# Notebook: a three-helix minibinder on a TerB family protein

R47 is the odd one out at this site: a positively charged arginine on a target surface otherwise rich in acids, among them E35, E37, D82, D90, D94, E96 and E97. Between the charges lie greasy patches, built from target residues such as L23, A27, L40, I44, L83 and L86. The target is a TerB family tellurite resistance protein from Fulvivirga, and the binder is a 69-residue minibinder that meets it mainly through its helices 1 and 3.

Nothing here was measured in a laboratory: the structures and the outcomes both come from a structure prediction model.

Target sequence: MIFRRKSSKEEAKKLEESHLKNLMVLAKADGHLSEIELHLLEAIAHRIGLTKEDISTIEQQLDKIEFVLPEKYDDRLEQFEDLLTLMAIDGNIDPEEEEICRKFGKHYELMEATIEKMIDKHR

Starting binder, the first parent sequence: SREDFEVALLAAKQALIVKRILRAQERGEADPGYVREIIRRLRGYVRRFRREGDLAMARFFRYLISKIQ

Predicted complex (target, then binder):
């Protein structure tokens, strides 16, 4: 093999970090960070193996956490599908939750028709 | 891992539910039956994650219970 593949561990770590950032954006969808978001961040970060340096960096930027658009379209669809599955996990997606889902679908740069089709699948 | 991501989503959803309950309690509008149902669910998650050895996540769910109890 003339060229080695790049390490996928760095790509996987970046994807996991983007998942964490997007989850924090979801958690503050009602507009404000709180003590709850800090506890959530620490629990998730511990579970997915982020270093203390990674966690500290994210905590220092909590008021500036922005949505991370996955480069691959399939990753966008997968993350949006996971969001919808989670929002429906307790058997109910109320109108406020649907609007949050639409907002995230737009953040993933999905077509409105795709967003509505995917939401309808989880009703 | 995929399981880790699903746990993170589960935790984030419960955080959002608890935040909504806290705002309703501040307005005197919280449904006590609904709050009891959510506490029961959160206690189930504490037991699950203790059994799985994820003590940080179990502590997070105990923290959520403490906010609305």
């Amino acid at each position: 093999m003339i060229f080695r593949r790049k390490s996928s561990k760095e790509e996987a770590k970046k994807l996991e970090e983007s998942h964490l950032k997007n989850l924090m954006v979801l958690a503050k969808a009602d507009g404000h960070l709180s003590e709850i978001e800090l506890h959530l961040l620490e629990a998730i970060a511990h579970r997915i193996g982020l270093t203390k340096e990674d966690i500290s960096t994210i905590e220092q930027q909590l008021d500036k956490i922005e949505f991370v658009l996955p480069e691959k379209y399939d990753d966008r669809l997968e993350q949006f599908e996971d969001l919808l599955t989670l929002m429906a996990i307790d058997g109910n997606i109320d109108p406020e939750e649907e609007e949050i889902c639409r907002k995230f679908g737009k953040h993933y740069e999905l077509m409105e028709a795709t967003i509505e089709k995917m939401i309808d699948k989880h009703r | 891992s995929r399981e880790d991501f699903e746990v993170a989503l589960l935790a984030a959803k419960q955080a959002l539910i608890v935040k909504r309950i806290l705002r309703a309690q501040e307005r005197g509008e919280a449904d006590p039956g609904y709050v009891r149902e959510i506490i029961r669910r959160l206690r189930g998650y504490v037991r699950r994650f203790r059994r799985e050895g994820d003590l940080a996540m179990a502590r997070f769910f105990r923290y959520l219970i403490s906010k609305i109890q």

## 1. L9F

Leucine 9 sits on binder helix 1, against the target's L23, D82 and L86. The mutation swaps it for a larger, aromatic phenylalanine.

The variant comes out level in the prediction, and the parent sequence stays. F9 keeps L23 and L86 and trades D82 for the target's M87. One greasy side chain replaces another, which probably explains the small effect.

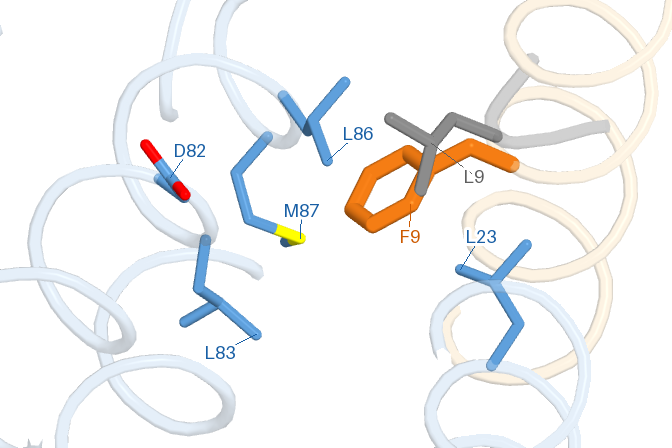
Close-up of L9F, with the old side chain gray, the new one orange and target residues blue, including L23, D82, L86 and M87. The close-ups each come from a single predicted structure, whose polar contacts are dashed; the text counts only contacts that most of the models share.

## 2. F60Y

On binder helix 3, F60 lies against the target's H39, L40 and A43. Tyrosine keeps the ring and adds a hydroxyl.

In silico the two are on a par, so the parent sequence is unchanged. Y60 touches the same three target residues, and the extra hydroxyl gains no new partner.

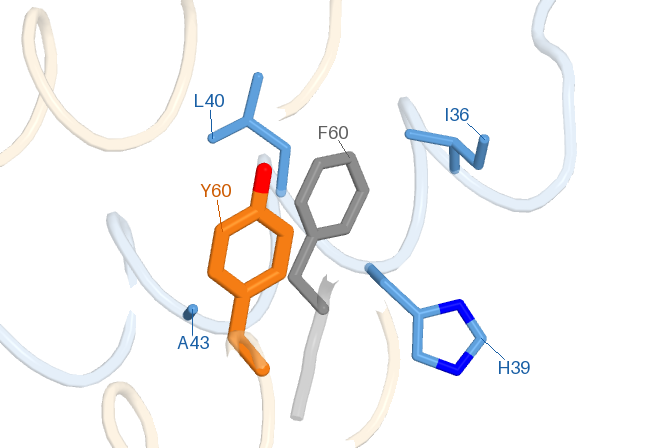
Close-up of F60Y beside the target's H39, L40 and A43.

## 3. R23V

R23, toward the end of binder helix 1, pairs its positive charge with the target's D30. Valine has no charge to offer.

This variant also matches the parent sequence in the prediction and is not carried forward. V23 makes no steady contact with the target, and the binder's R20 loses its salt bridge with the target's E97. The contacts alone would suggest a cost, so they don't explain the tie.

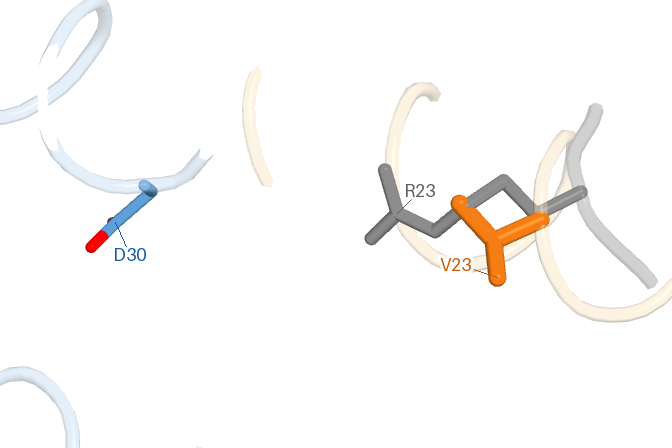
Close-up of R23V near the target's D30.

## 4. A12F

A12 is a small residue on binder helix 1 that reaches only the target's L23. Phenylalanine is far bulkier.

The variant comes out ahead in the prediction, and F12 joins the parent sequence. The new ring touches the target's L23, A27 and L40, while the binder's F5 now meets L23 and L86 as well. The likely reason is size: a large greasy side chain covers more of a greasy patch than alanine can.

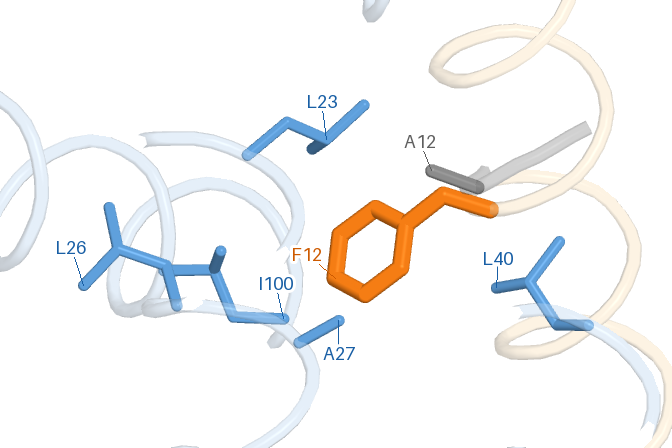
Close-up of A12F among the target's L23, A27 and L40.

## 5. F5Y

F5, near the start of binder helix 1, now lies against the target's H19, L23 and L86. The mutation to tyrosine adds a polar hydroxyl to the ring.

It underperforms in silico, and F5 stays. Y5 gains a hydrogen bond to the target's H19 and touches E16, but gives up both leucines. Perhaps one polar contact does not repay the lost greasy ones.

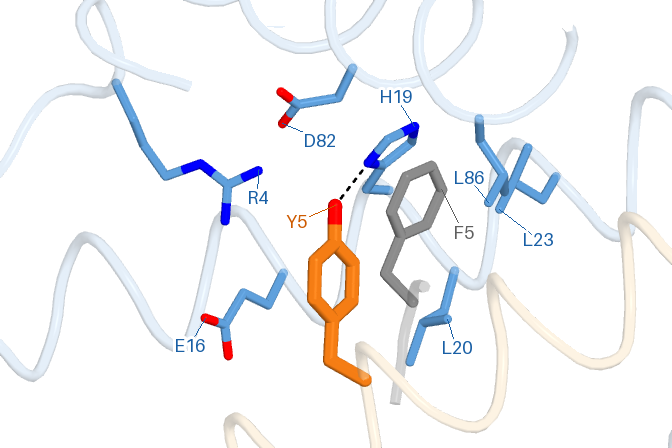
Close-up of F5Y near the target's E16, H19, L23 and L86.

## 6. M57H

M57 on binder helix 3 rests against the target's A43 and I44. Histidine is more polar than methionine.

The variant falls far behind in the prediction, and M57 is kept. H57 still touches A43 but exchanges I44 for the target's charged R47. A polar ring is probably a poor substitute for a flexible, greasy side chain here.

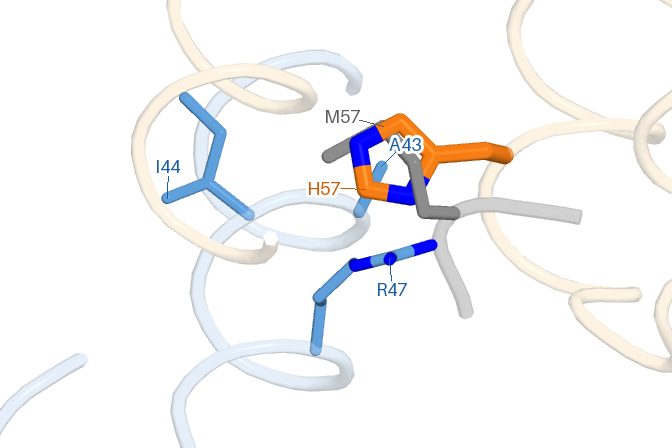
Close-up of M57H with the target's A43, I44 and R47.

## 7. F12H

The parent sequence's F12 touches the target's L23, A27 and L40. Histidine also carries a ring, but a smaller and more polar one.

It comes out behind in the prediction, so F12 remains. H12 holds on to L40 alone, and the binder's F5 loses L23 too. Being a ring is apparently not enough; this patch seems to favor a greasy one.

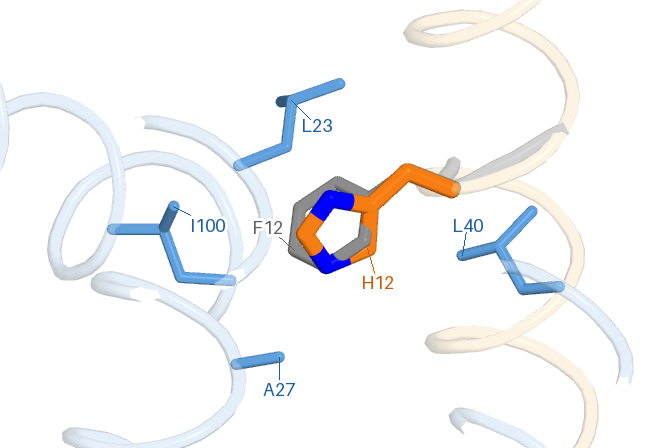
Close-up of F12H with the target's L23, A27 and L40.

## 8. K13R

K13 on binder helix 1 forms salt bridges with the target's D90 and E97, hydrogen-bonds to the backbone of M87 and N92, and lies along M87. Arginine is also positively charged.

The swap makes no real difference in silico, and the parent sequence keeps its lysine. R13 reproduces every one of those contacts, as might be expected when the charge is preserved.

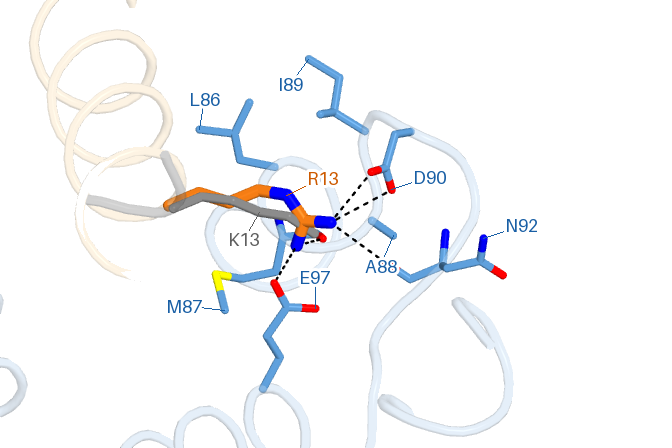
Close-up of K13R with the target's M87, D90, N92 and E97.

## 9. L16M

L16, further along binder helix 1, touches the target's I100. Methionine is similarly greasy but more flexible.

Parent sequence and variant finish about even in the prediction, and L16 stays. M16 keeps I100 and adds contact with the target's E97. The like-for-like character of the swap fits the result.

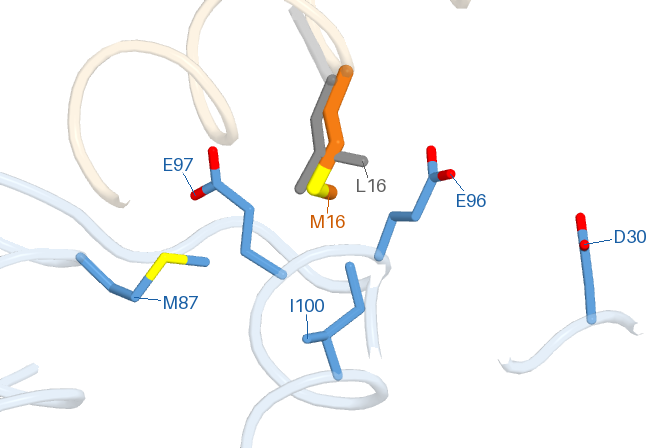
Close-up of L16M near the target's E97 and I100.

## 10. L9Y + L22F + R23H

Three mutations arrive together on binder helix 1. L9 touches the target's L23, L83 and L86; L22 only grazes I36; R23 forms a salt bridge with E96.

The combination underperforms in silico and is dropped. Y9 keeps its leucines and adds the target's H19, while F22 and H23 find no steady contact, so the E96 salt bridge goes. The binder's F5 also leaves L23 and L86. Which mutation does the harm cannot be told from this variant.

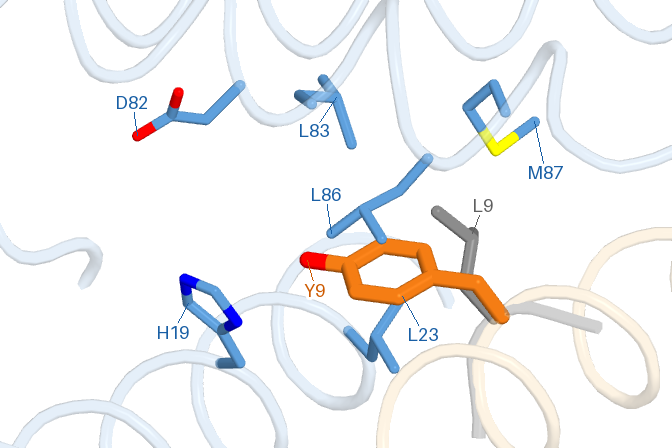
Close-up of L9Y with the target's H19, L23, L83 and L86.

## 11. F5A

Position 5 again: F5 touches the target's H19, L23 and L86, and alanine removes nearly all of its side chain.

The variant comes out behind in the prediction, and F5 is retained. A5 reaches only the target's E16. The binder's R2 also loses its salt bridge with D82. Lost bulk is the simplest explanation.

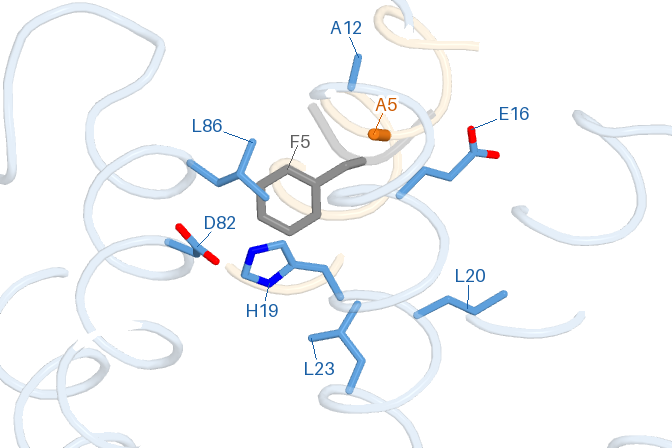
Close-up of F5A near the target's E16, H19, L23 and L86.

## 12. F12L

Leucine at position 12 is greasy like the phenylalanine it replaces, but has no ring. F12 touches the target's L23, A27 and L40.

This one underperforms in silico, and F12 holds its place. L12 touches the same three residues, so the contact list does not account for the drop. The smaller side chain may simply fill the patch less well.

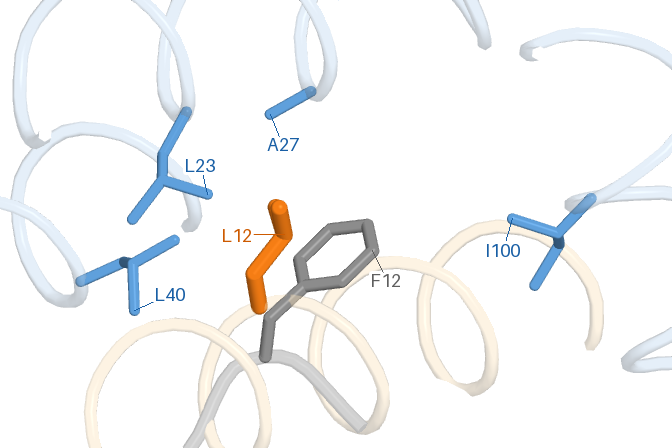
Close-up of F12L with the target's L23, A27 and L40.

## 13. E6R

E6 on binder helix 1 lies against the target's L86. Arginine reverses its charge from negative to positive.

The variant outperforms the parent sequence in silico, and R6 is carried forward. R6 still touches L86 and adds a salt bridge with the target's D82. The binder's R2 now pairs with E78, though F5 loses L23 and L86. Opposite charges on an acidic surface offer a plausible reason.

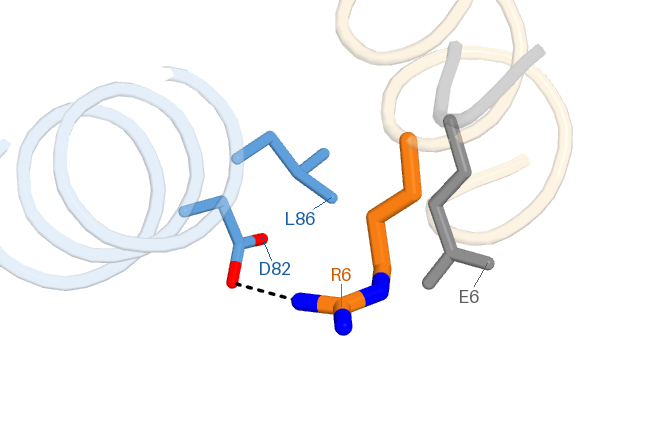
Close-up of E6R with the target's D82 and L86.

## 14. K13I

K13 forms a salt bridge with the target's E97, hydrogen-bonds to the backbone of M87 and lies along both residues. Isoleucine is greasy and uncharged.

The result is far behind in the prediction, and K13 stays. I13 touches the target's L83 and M87, but the salt bridge and hydrogen bond are gone and the whole modelled pose shifts. Arginine matched lysine here, so the positive charge is probably what matters.

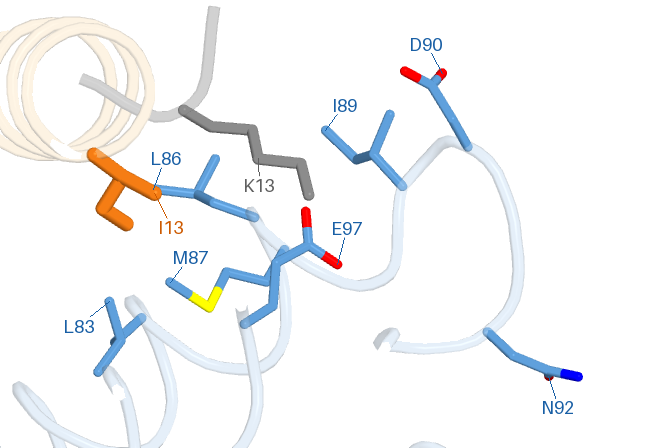
Close-up of K13I with the target's L83, M87 and E97.

## 15. F12N

F12 now touches the target's L23, L26, A27 and L40. Asparagine is small and polar.

The variant underperforms by a wide margin in silico, leaving the parent sequence as it was. N12 keeps only L40. A polar side chain on a greasy patch is the likely fault, in line with the histidine variant.

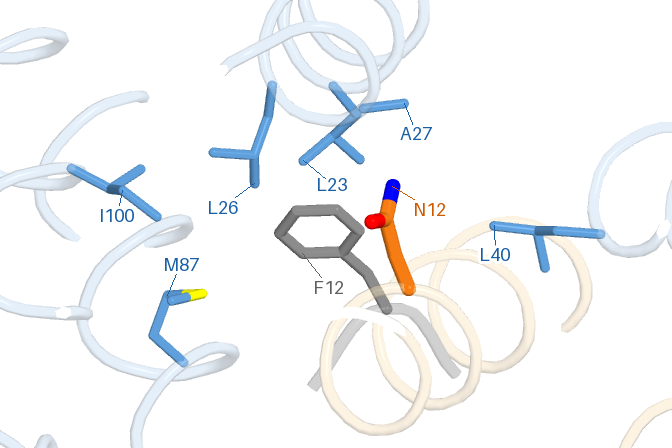
Close-up of F12N with the target's L23, L26, A27 and L40.

## 16. F5Y + R41M + G44S

F5 now touches the target's H19 and Q79. On binder helix 2, R41 only grazes the target's D90, and G44 touches nothing.

Together the three come out ahead in the prediction, and all are carried forward. Y5 keeps H19 and Q79, adds D82 and hydrogen-bonds to the target's Y108; M41 and S44 make no steady contact. Y5 may help now that there are no leucine contacts to lose, but no variant separates it from its companions.

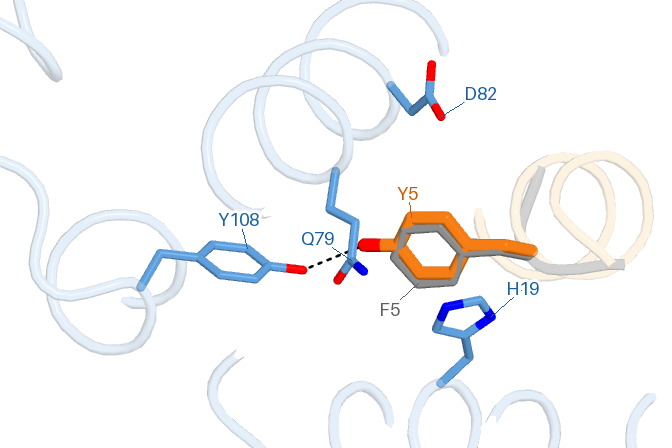
Close-up of F5Y with the target's H19, Q79, D82 and Y108.

## 17. R6V + K19M + D54G

Each of these mutations removes a charge. R6 pairs with the target's D82, K19 with E37, and D54, in a binder loop, with R47.

The variant lands far behind in silico, and the parent sequence stands. V6 keeps only L86, M19 lies against the target's H32, L33 and I36, and G54 touches nothing. Three lost salt bridges are a reasonable suspect, though their shares cannot be divided.

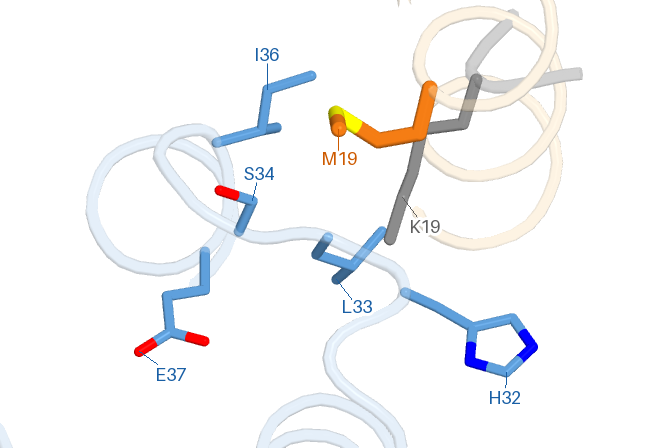
Close-up of K19M with the target's H32, L33, I36 and E37.

## 18. D4E + Y5L + Y63T

D4 forms a salt bridge with the target's R47 but sits close to E16, a like charge. Y5 hydrogen-bonds to Y108, and Y63 on binder helix 3 hydrogen-bonds to E35 and touches I36 and H39.

This combination comes out far behind in the prediction and is not kept. E4 retains the R47 salt bridge; L5 loses Q79 and Y108; T63 merely grazes H39. The binder's R6 also loses D82. Lost polar contacts may contribute, but the blame cannot be assigned to one mutation.

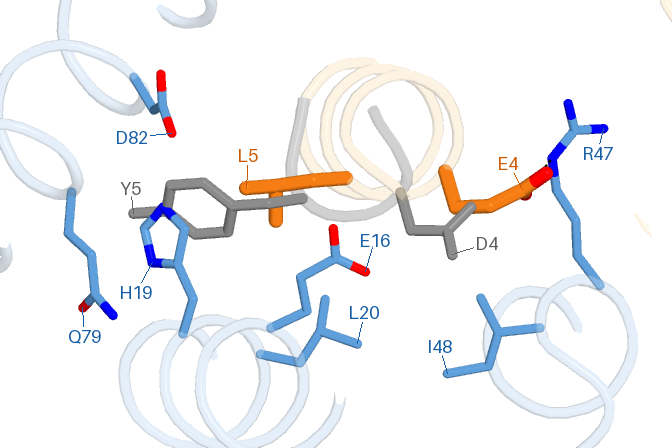
Close-up of D4E and Y5L with the target's E16, H19, R47, Q79 and D82.

## The best design

The overall best is the parent sequence left standing: the start plus F5Y, E6R, A12F, R41M and G44S. It ranks far ahead of the start, with a confidently predicted interface, though whether it really binds is unknown.

Final binder: SREDYRVALLAFKQALIVKRILRAQERGEADPGYVREIIRMLRSYVRRFRREGDLAMARFFRYLISKIQ

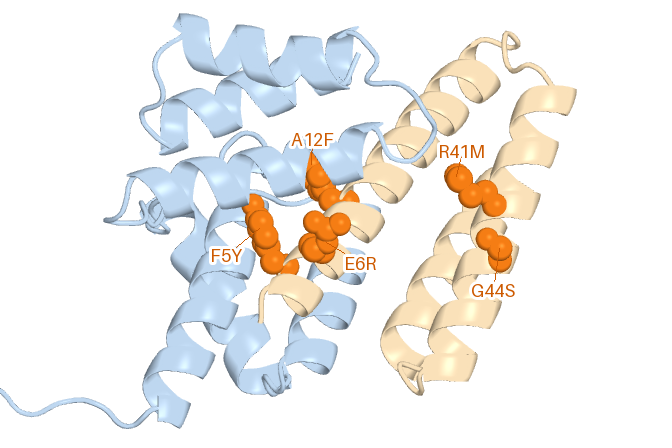
The whole final complex, target pale blue and binder pale orange, with side chains that differ from the start as orange spheres.

## What this target wants from a binder

The predictions favor a large, greasy ring at binder position 12, against the target's L23, A27 and L40. Phenylalanine outperforms alanine, leucine, histidine and asparagine there. Position 57 favors greasy methionine over histidine beside A43 and I44.

Around that core, the predictions favor positive charge facing the target's acids. Position 13 accepts lysine or arginine but not isoleucine, and position 6 gains from arginine near D82. Negative binder residues suit R47, although the loss of D54 was tested only in company.

Position 5 favors an aromatic ring over alanine. Whether it should be phenylalanine or tyrosine seems to depend on the surroundings, and tyrosine's success came alongside two other mutations. Positions 9, 16 and 60 tolerate close greasy or aromatic relatives, and valine at 23 cost nothing in the starting design.

What to avoid, on these predictions, is a polar side chain at 12 or 57, an uncharged one at 13, and stripping several charged or hydrogen-bonding residues at once.